# Replacements in a minibinder against a cold-shock protein

The target is a cold-shock protein from Plantactinospora.

Target sequence: MGPAGKPPKDPTDRIPADTIGGWITRGGSGPCYGLVDDDGVEYALHGTGAGTLAVGTRVVATIGPAPADVDCGPGRPVQLRSVRRLT

Starting binder: SEEKEYARRLARVMKERRRLTTEALDLLSRKGLKKEMRSLLRKIISFRRKIKSNKMSYKQQYEVFRKVNKELRILLAELKAAQ

Predicted starting complex, target first:
Amino acid sequence: MGPAGKPPKDPTDRIPADTIGGWITRGGSGPCYGLVDDDGVEYALHGTGAGTLAVGTRVVATIGPAPADVDCGPGRPVQLRSVRRLT
Amino acid sequence: SEEKEYARRLARVMKERRRLTTEALDLLSRKGLKKEMRSLLRKIISFRRKIKSNKMSYKQQYEVFRKVNKELRILLAELKAAQ
């Protein structure tokens, strides 16, 4: 057991919002997509009805807890609730 | 204290890194350079994972972000010069 108390909080250690902005890294017609946010965090998105997203598309997505028994590839697994293209 | 000072410095360079990354990715996207975009984002993922796994101090993290920001500014200058 190491000594030392808790390390100081990371200055960007904020409560995660249910909305993330980022870039599509794995696209197609779904239901699986990949996204990397502005901080470099990779997400594995699962969402039916989101349609086709091209790799390199800038998006804002609303996410939720990962669905059970779904594997959409590398990244933090999350449900994709909605997505908006920012052109 | 020294710890509080580095926490403030770290917050500033982390905010700047987000701004620089967003600007660089926007330019890369407009130029159609998708492979370069992925490479940049994977490098960002890699250095942040290394910070976490090594349990770096605020001072150590600050120095890493300073170096990353310097590299990003160089990249941005090159992208802007190429038009």
């Amino acid at each position: 057991m190491g000594p030392a108390g808790k390390p100081p909080k990371d200055p960007t250690d904020r409560i995660p919002a249910d909305t993330i902005g980022g870039w599509i890294t794995r696209g197609g017609s779904g239901p699986c997509y990949g996204l990397v946010d502005d901080d470099g965090v990779e997400y594995a998105l699962h969402g039916t009805g989101a349609g086709t997203l091209a790799v390199g598309t800038r998006v804002v997505a609303t996410i939720g807890p990962a669905p059970a028994d779904v594997d959409c590839g590398p990244g933090r697994p999350v449900q994709l609730r909605s997505v908006r293209r920012l052109t | 204290s020294e710890e509080k000072e580095y926490a403030r410095r770290l917050a500033r360079v982390m905010k700047e890194r987000r701004r620089l990354t967003t600007e660089a990715l926007d330019l890369l996207s407009r130029k159609g350079l998708k492979k370069e975009m992925r490479s940049l984002l994977r490098k960002i993922i890699s250095f942040r994972r290394k910070i976490k796994s090594n349990k770096m101090s605020y001072k150590q993290q600050y120095e890493v972000f300073r170096k990353v920001n310097k590299e990003l500014r160089i990249l941005l200058a090159e992208l802007k010069a190429a038009q």

Every structure and binding outcome described here is a computational prediction, not a measurement.

## Leu41Val + Ile45Lys + Arg48Lys

Leu41Val + Ile45Lys + Arg48Lys, all in the binder's helix 2, gives a poorer predicted binder than the starting design. Neither protein is placed reliably on the target, so contacts cannot explain the difference. The starting design stays.

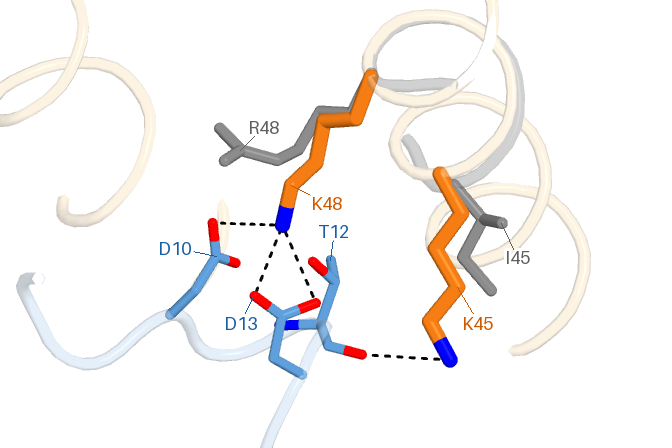
Ile45Lys and Arg48Lys near target Asp10, Thr12 and Asp13, with old side chains gray, new ones orange and target residues blue. Throughout, dashed lines are the polar contacts of just the one model drawn; a bond that most other predictions lack is treated as absent in the text.

## Met37Gln + Arg48Ile

With Met37Gln + Arg48Ile, the modelled interaction gets weaker. Helix 2 trades a hydrophobic side chain for a polar one and loses a positive charge, but there is still no dependable complex to interpret. The mutant is dropped.

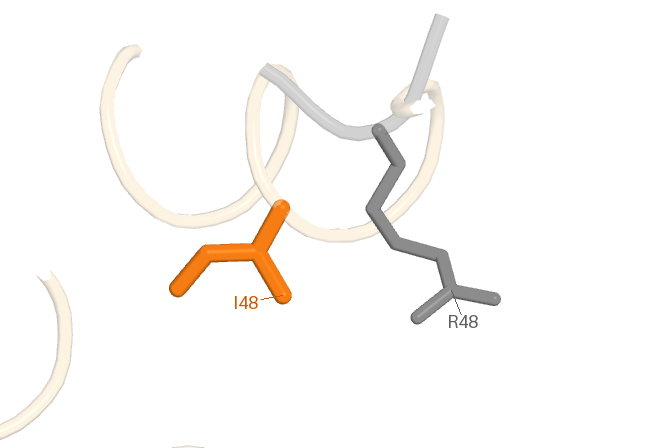
Arg48Ile, with no target residue close enough to draw.

## Ala11Asn + Ile45Tyr

Ala11Asn + Ile45Tyr is predicted to diminish binding. These replacements put larger, more polar side chains on helices 1 and 2, and the binder's placement remains uncertain. The starting design is still the best design so far.

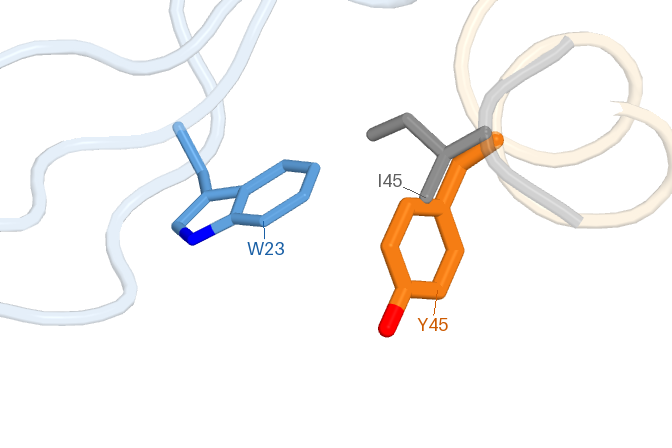
Ile45Tyr near target Trp23.

## Gln61Lys

Gln61Lys, in helix 3, makes the modelled interaction far stronger. The glutamine had no reliable partner, but the binder now adopts a defined position, with its lysine forming a salt bridge to target Asp10 and a hydrogen bond to target Thr12. A positive charge on a long, flexible side chain probably helps anchor this aspartate-bearing loop. This mutant becomes the best design so far.

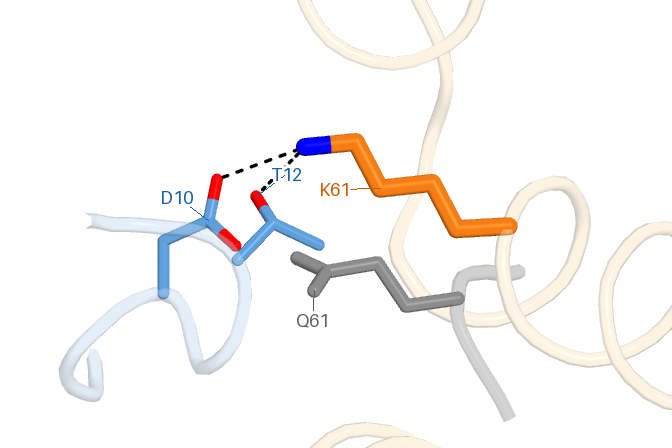
Gln61Lys with target Asp10 and Thr12.

## Lys4Met + Arg18Tyr + Leu41Gln

The modelled interface deteriorates sharply with Lys4Met + Arg18Tyr + Leu41Gln, which is discarded. Beforehand, binder Lys4 touches target Pro8, binder Arg18 lies against target Asp38 and forms a salt bridge to Asp39, and binder Leu41 covers target Trp23 and Thr25. Afterwards, no placement is reliable. Losing the charge pair or the hydrophobic cover could each contribute.

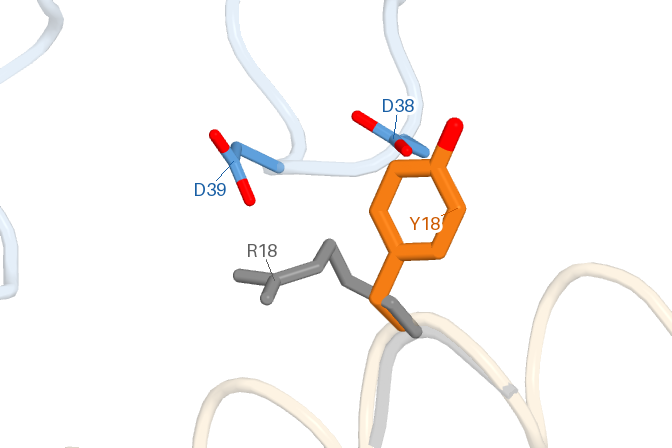
Arg18Tyr overlaid on the earlier complex, near target Asp38 and Asp39.

## Tyr58Pro + Val64Glu

Tyr58Pro + Val64Glu, in helix 3, leaves predicted binding about the same and is not kept. Binder Tyr58 hydrogen-bonds to the backbone of target Pro8 and Asp10, whereas proline makes no lasting contact, and neither residue at binder position 64 does. Binder Lys4 and Arg17 also lose their holds on target Pro8 and Asp39, respectively. The contacts do not explain why these losses cost so little.

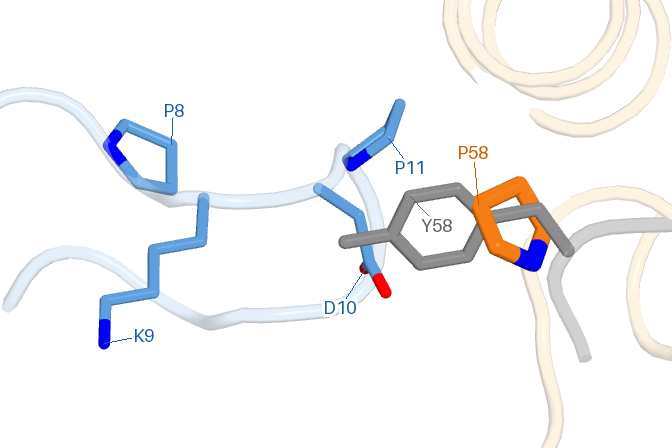
Tyr58Pro beside target Pro8, Lys9, Asp10 and Pro11.

## Arg18Leu + Leu41Phe

Arg18Leu + Leu41Phe is a far poorer predicted binder, with no dependable placement, and is dropped. Leucine cannot reproduce the arginine's salt bridge to target Asp39, and a rigid phenyl ring may fit badly where binder Leu41 meets target Trp23 and Thr25. Either replacement could be responsible.

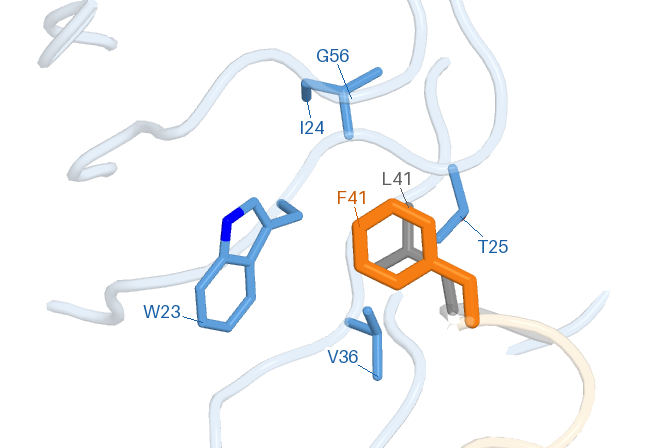
Leu41Phe overlaid on the earlier complex, near target Trp23, Thr25 and Val36.

## Ala11Leu + Leu25Arg + Ile51Val

The predicted effect of Ala11Leu + Leu25Arg + Ile51Val is strongly negative. The original residues touch target Pro11, Trp23 and Thr12, respectively, while the mutant has no settled position and is set aside. Extra bulk by the proline, charge by the tryptophan and shorter reach toward the threonine are all possible causes.

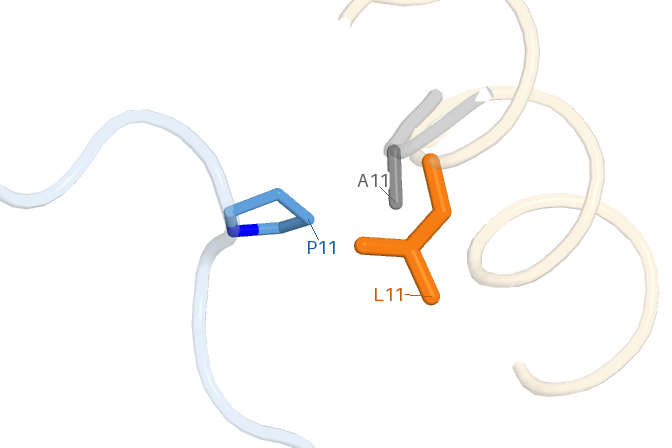
Ala11Leu overlaid on the earlier complex, beside target Pro11.

## Leu10Gln + Ala11Leu + Arg38Tyr

Leu10Gln + Ala11Leu + Arg38Tyr makes the modelled interaction much weaker and is not kept. The tyrosine preserves the arginine's contact with target Val55, but the binder shifts. Its residues 10, 11 and 14 all leave target Pro11, and its Lys4 leaves target Pro8. Helix 1 losing this loop probably outweighs the added packing of binder Arg18 against target Asp39.

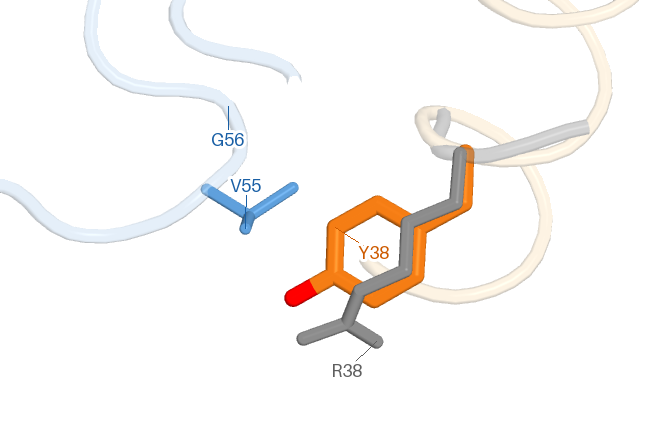
Arg38Tyr with target Val55 and Gly56.

## Ala11Glu + Thr21Val

Ala11Glu + Thr21Val, both in helix 1, is predicted to boost binding greatly. Glutamate keeps the alanine's contact with target Pro11, and valine grazes target Trp23, where threonine had no steady partner. Binder Arg18 gains packing against target Asp39, and binder Ile44 against target Val36, although binder Lys4 and Arg17 lose contacts.

Swapping a hydroxyl for a methyl may suit the tryptophan's surroundings, but neither replacement is tested alone. Both join Gln61Lys in the best design so far.

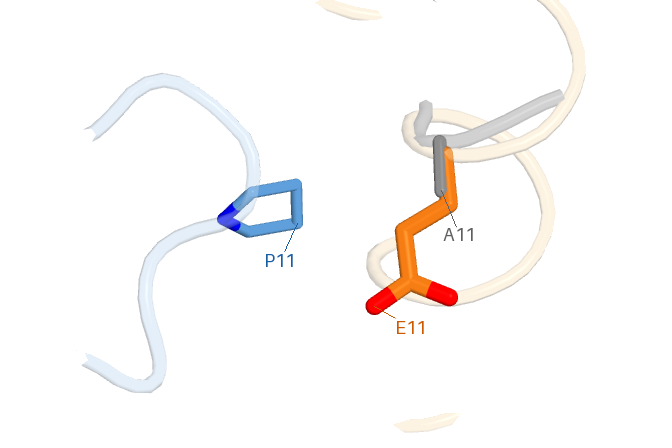
Ala11Glu beside target Pro11.

## Leu10His + Met14Ile + Arg48Tyr

With Leu10His + Met14Ile + Arg48Tyr, the modelled interface deteriorates severely. Binder Leu10 and Met14 originally rest on target Pro11, while binder Arg48 hydrogen-bonds to the backbone of target Thr12 and lies across target Gly40 and Val41. The mutant cannot be placed reliably, perhaps because its stiffer side chains cannot follow these surfaces, and it is dropped.

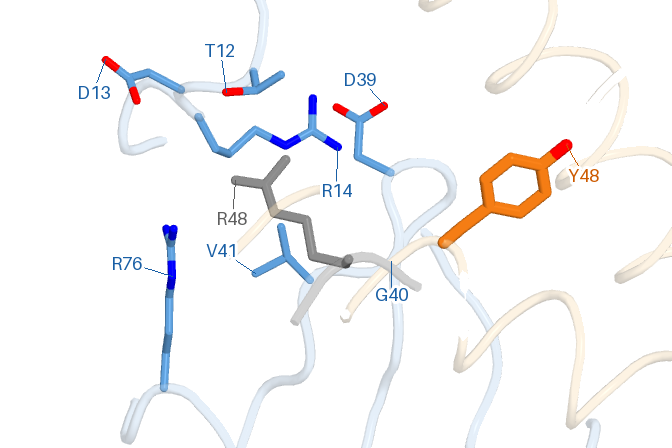
Arg48Tyr overlaid on the earlier complex, near target Thr12, Gly40, Val41 and Arg76.

## Leu10Met + Thr22His + Met37Ser

Leu10Met + Thr22His + Met37Ser yields a much poorer predicted binder and is discarded. The old side chains meet target Pro11, Trp23 and Gly56, respectively, but the new complex is too uncertain to read. Histidine might crowd the tryptophan, or serine might leave a gap over the glycine.

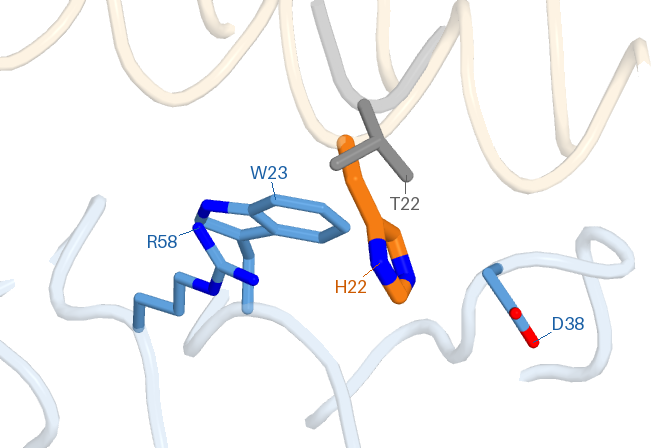
Thr22His with target Trp23, Asp38 and Arg58.

## Leu25Met

The predicted effect of Leu25Met, in helix 1, is neutral. Methionine lies against target Trp23 as leucine does, suggesting that either hydrophobic chain serves. Binder residues 3, 4 and 7 gain contact with target Pro8, while packing against target Asp39 and Val36 is reduced. The replacement is not adopted here.

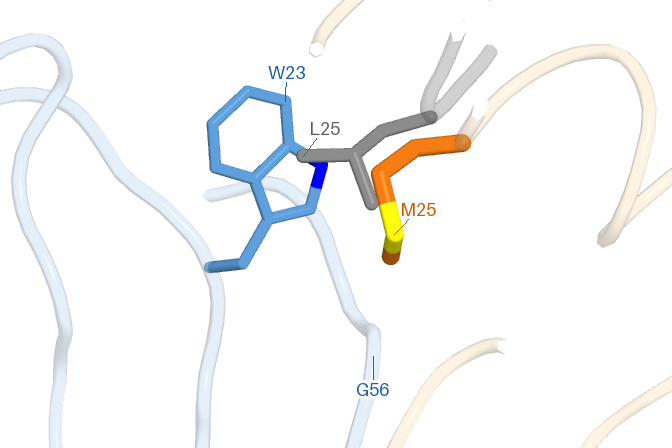
Leu25Met with target Trp23 and Gly56.

## Ala7Val + Arg48Lys

Ala7Val + Arg48Lys leaves the modelled interaction about as strong and is not kept. Valine meets target Pro11 more fully than alanine. Lysine retains the hydrogen bond to target Thr12's backbone and the contact with Gly40. It avoids the like charge of target Arg76 but loses target Val41, so gains and losses may cancel.

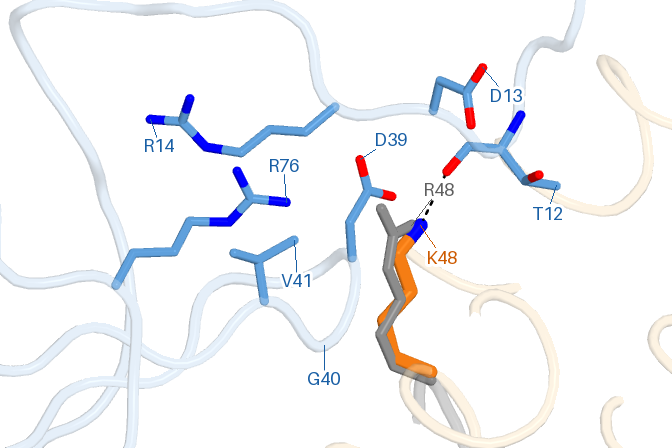
Arg48Lys near target Thr12, Gly40, Val41 and Arg76.

## Arg48Gln + Lys52Glu

Arg48Gln + Lys52Glu, in helix 2, is predicted to diminish binding greatly. Both original residues hydrogen-bond to target Thr12, and binder Lys52 forms a salt bridge with target Asp13. The mutant sits differently, with neither new residue holding the target. Glutamate would plausibly repel that aspartate, though its effect is not isolated. The mutant is set aside.

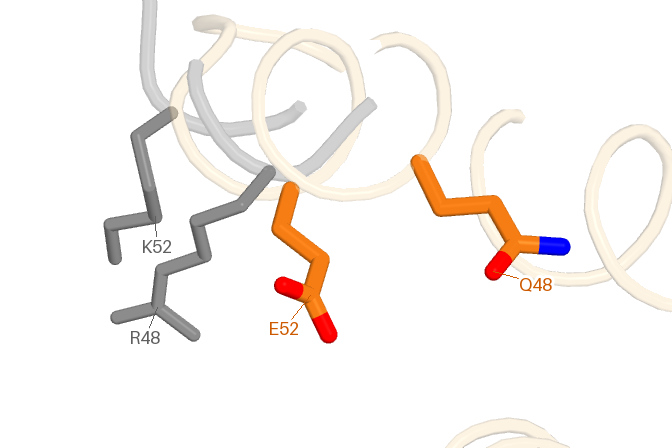
Arg48Gln and Lys52Glu, with no target residue close enough to draw.

## Ala7Ser + Met37Leu

Predicted binding holds steady with Ala7Ser + Met37Leu, which is not carried forward. Serine, like alanine, only skims target Pro11, and leucine touches target Gly56 more lightly than methionine. Close packing at these two binder positions appears dispensable.

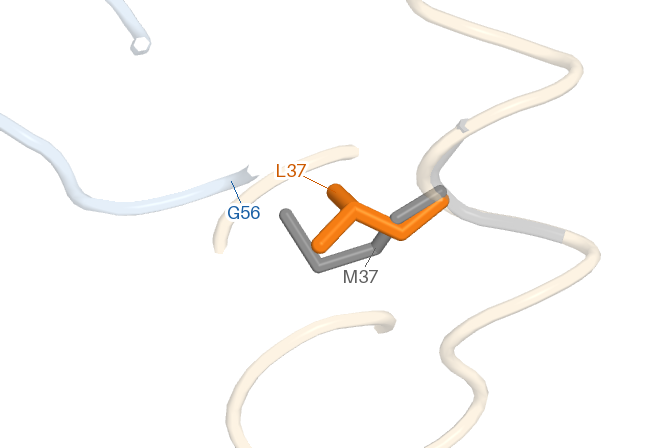
Met37Leu beside target Gly56.

## Leu25Met + Ser29Gln + Leu41Met

The modelled interface improves with Leu25Met + Ser29Gln + Leu41Met. Binder residue 25 stays against target Trp23, and binder residue 29 has no lasting contact before or after. Binder Leu41 touches only target Trp23 at this stage, whereas methionine also reaches target Thr25 and Val36. Binder Val21, Ile44 and Lys52 gain packing too.

Since Leu25Met alone is neutral, a flexible methionine at position 41 fitting across the target's strands is a likely, though unproven, explanation. All three replacements enter the best design so far.

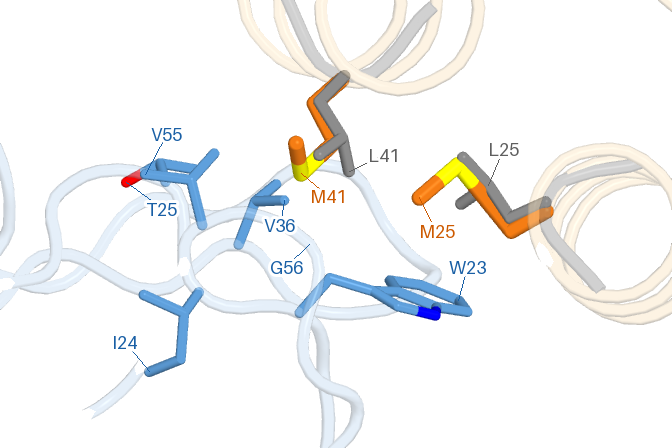
Leu41Met and Leu25Met near target Trp23, Thr25, Val36 and Gly56.

## Lys50Met

Lys50Met makes no appreciable difference to predicted binding and is not kept. Neither side chain at this helix 2 position engages the target steadily, which probably explains why removing the charge matters little.

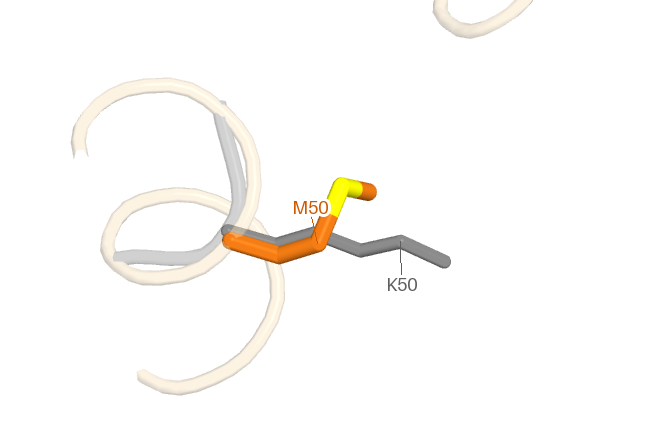
Lys50Met, with no target residue close enough to draw.

## The final design and what the target wants

The best design overall carries Ala11Glu + Thr21Val + Leu25Met + Ser29Gln + Leu41Met + Gln61Lys. It is a far better predicted binder than the starting design, with a confidently modelled interface.

Final binder: SEEKEYARRLERVMKERRRLVTEAMDLLQRKGLKKEMRSLMRKIISFRRKIKSNKMSYKQKYEVFRKVNKELRILLAELKAAQ

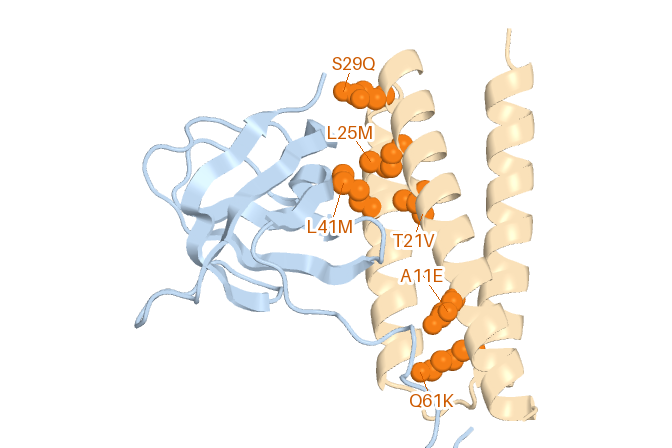
The final complex, with the target pale blue, the binder pale orange and side chains that differ from the start as orange spheres.

The predictions favor positive side chains facing the target's acidic loops. Binder Lys61, paired with target Asp10, has the clearest support. Binder Lys52 and Arg18 pair with target Asp13 and Asp39, and either arginine or lysine at binder position 48 reaches the backbone of target Thr12.

They also favor nonpolar packing on two patches. Binder Leu10 and Met14 cover target Pro11, with glutamate accepted alongside at position 11. Binder Val21, Thr22, Met25 and Met41 surround target Trp23, and binder Met41, Ile44 and Ile45 cover target Val36.

The predictions argue against removing or reversing those positive charges, and against leucine at binder position 11, arginine at 25, or polar or aromatic residues at 41. Each of these warnings comes from mutants with several replacements, so the blame on any one remains an inference.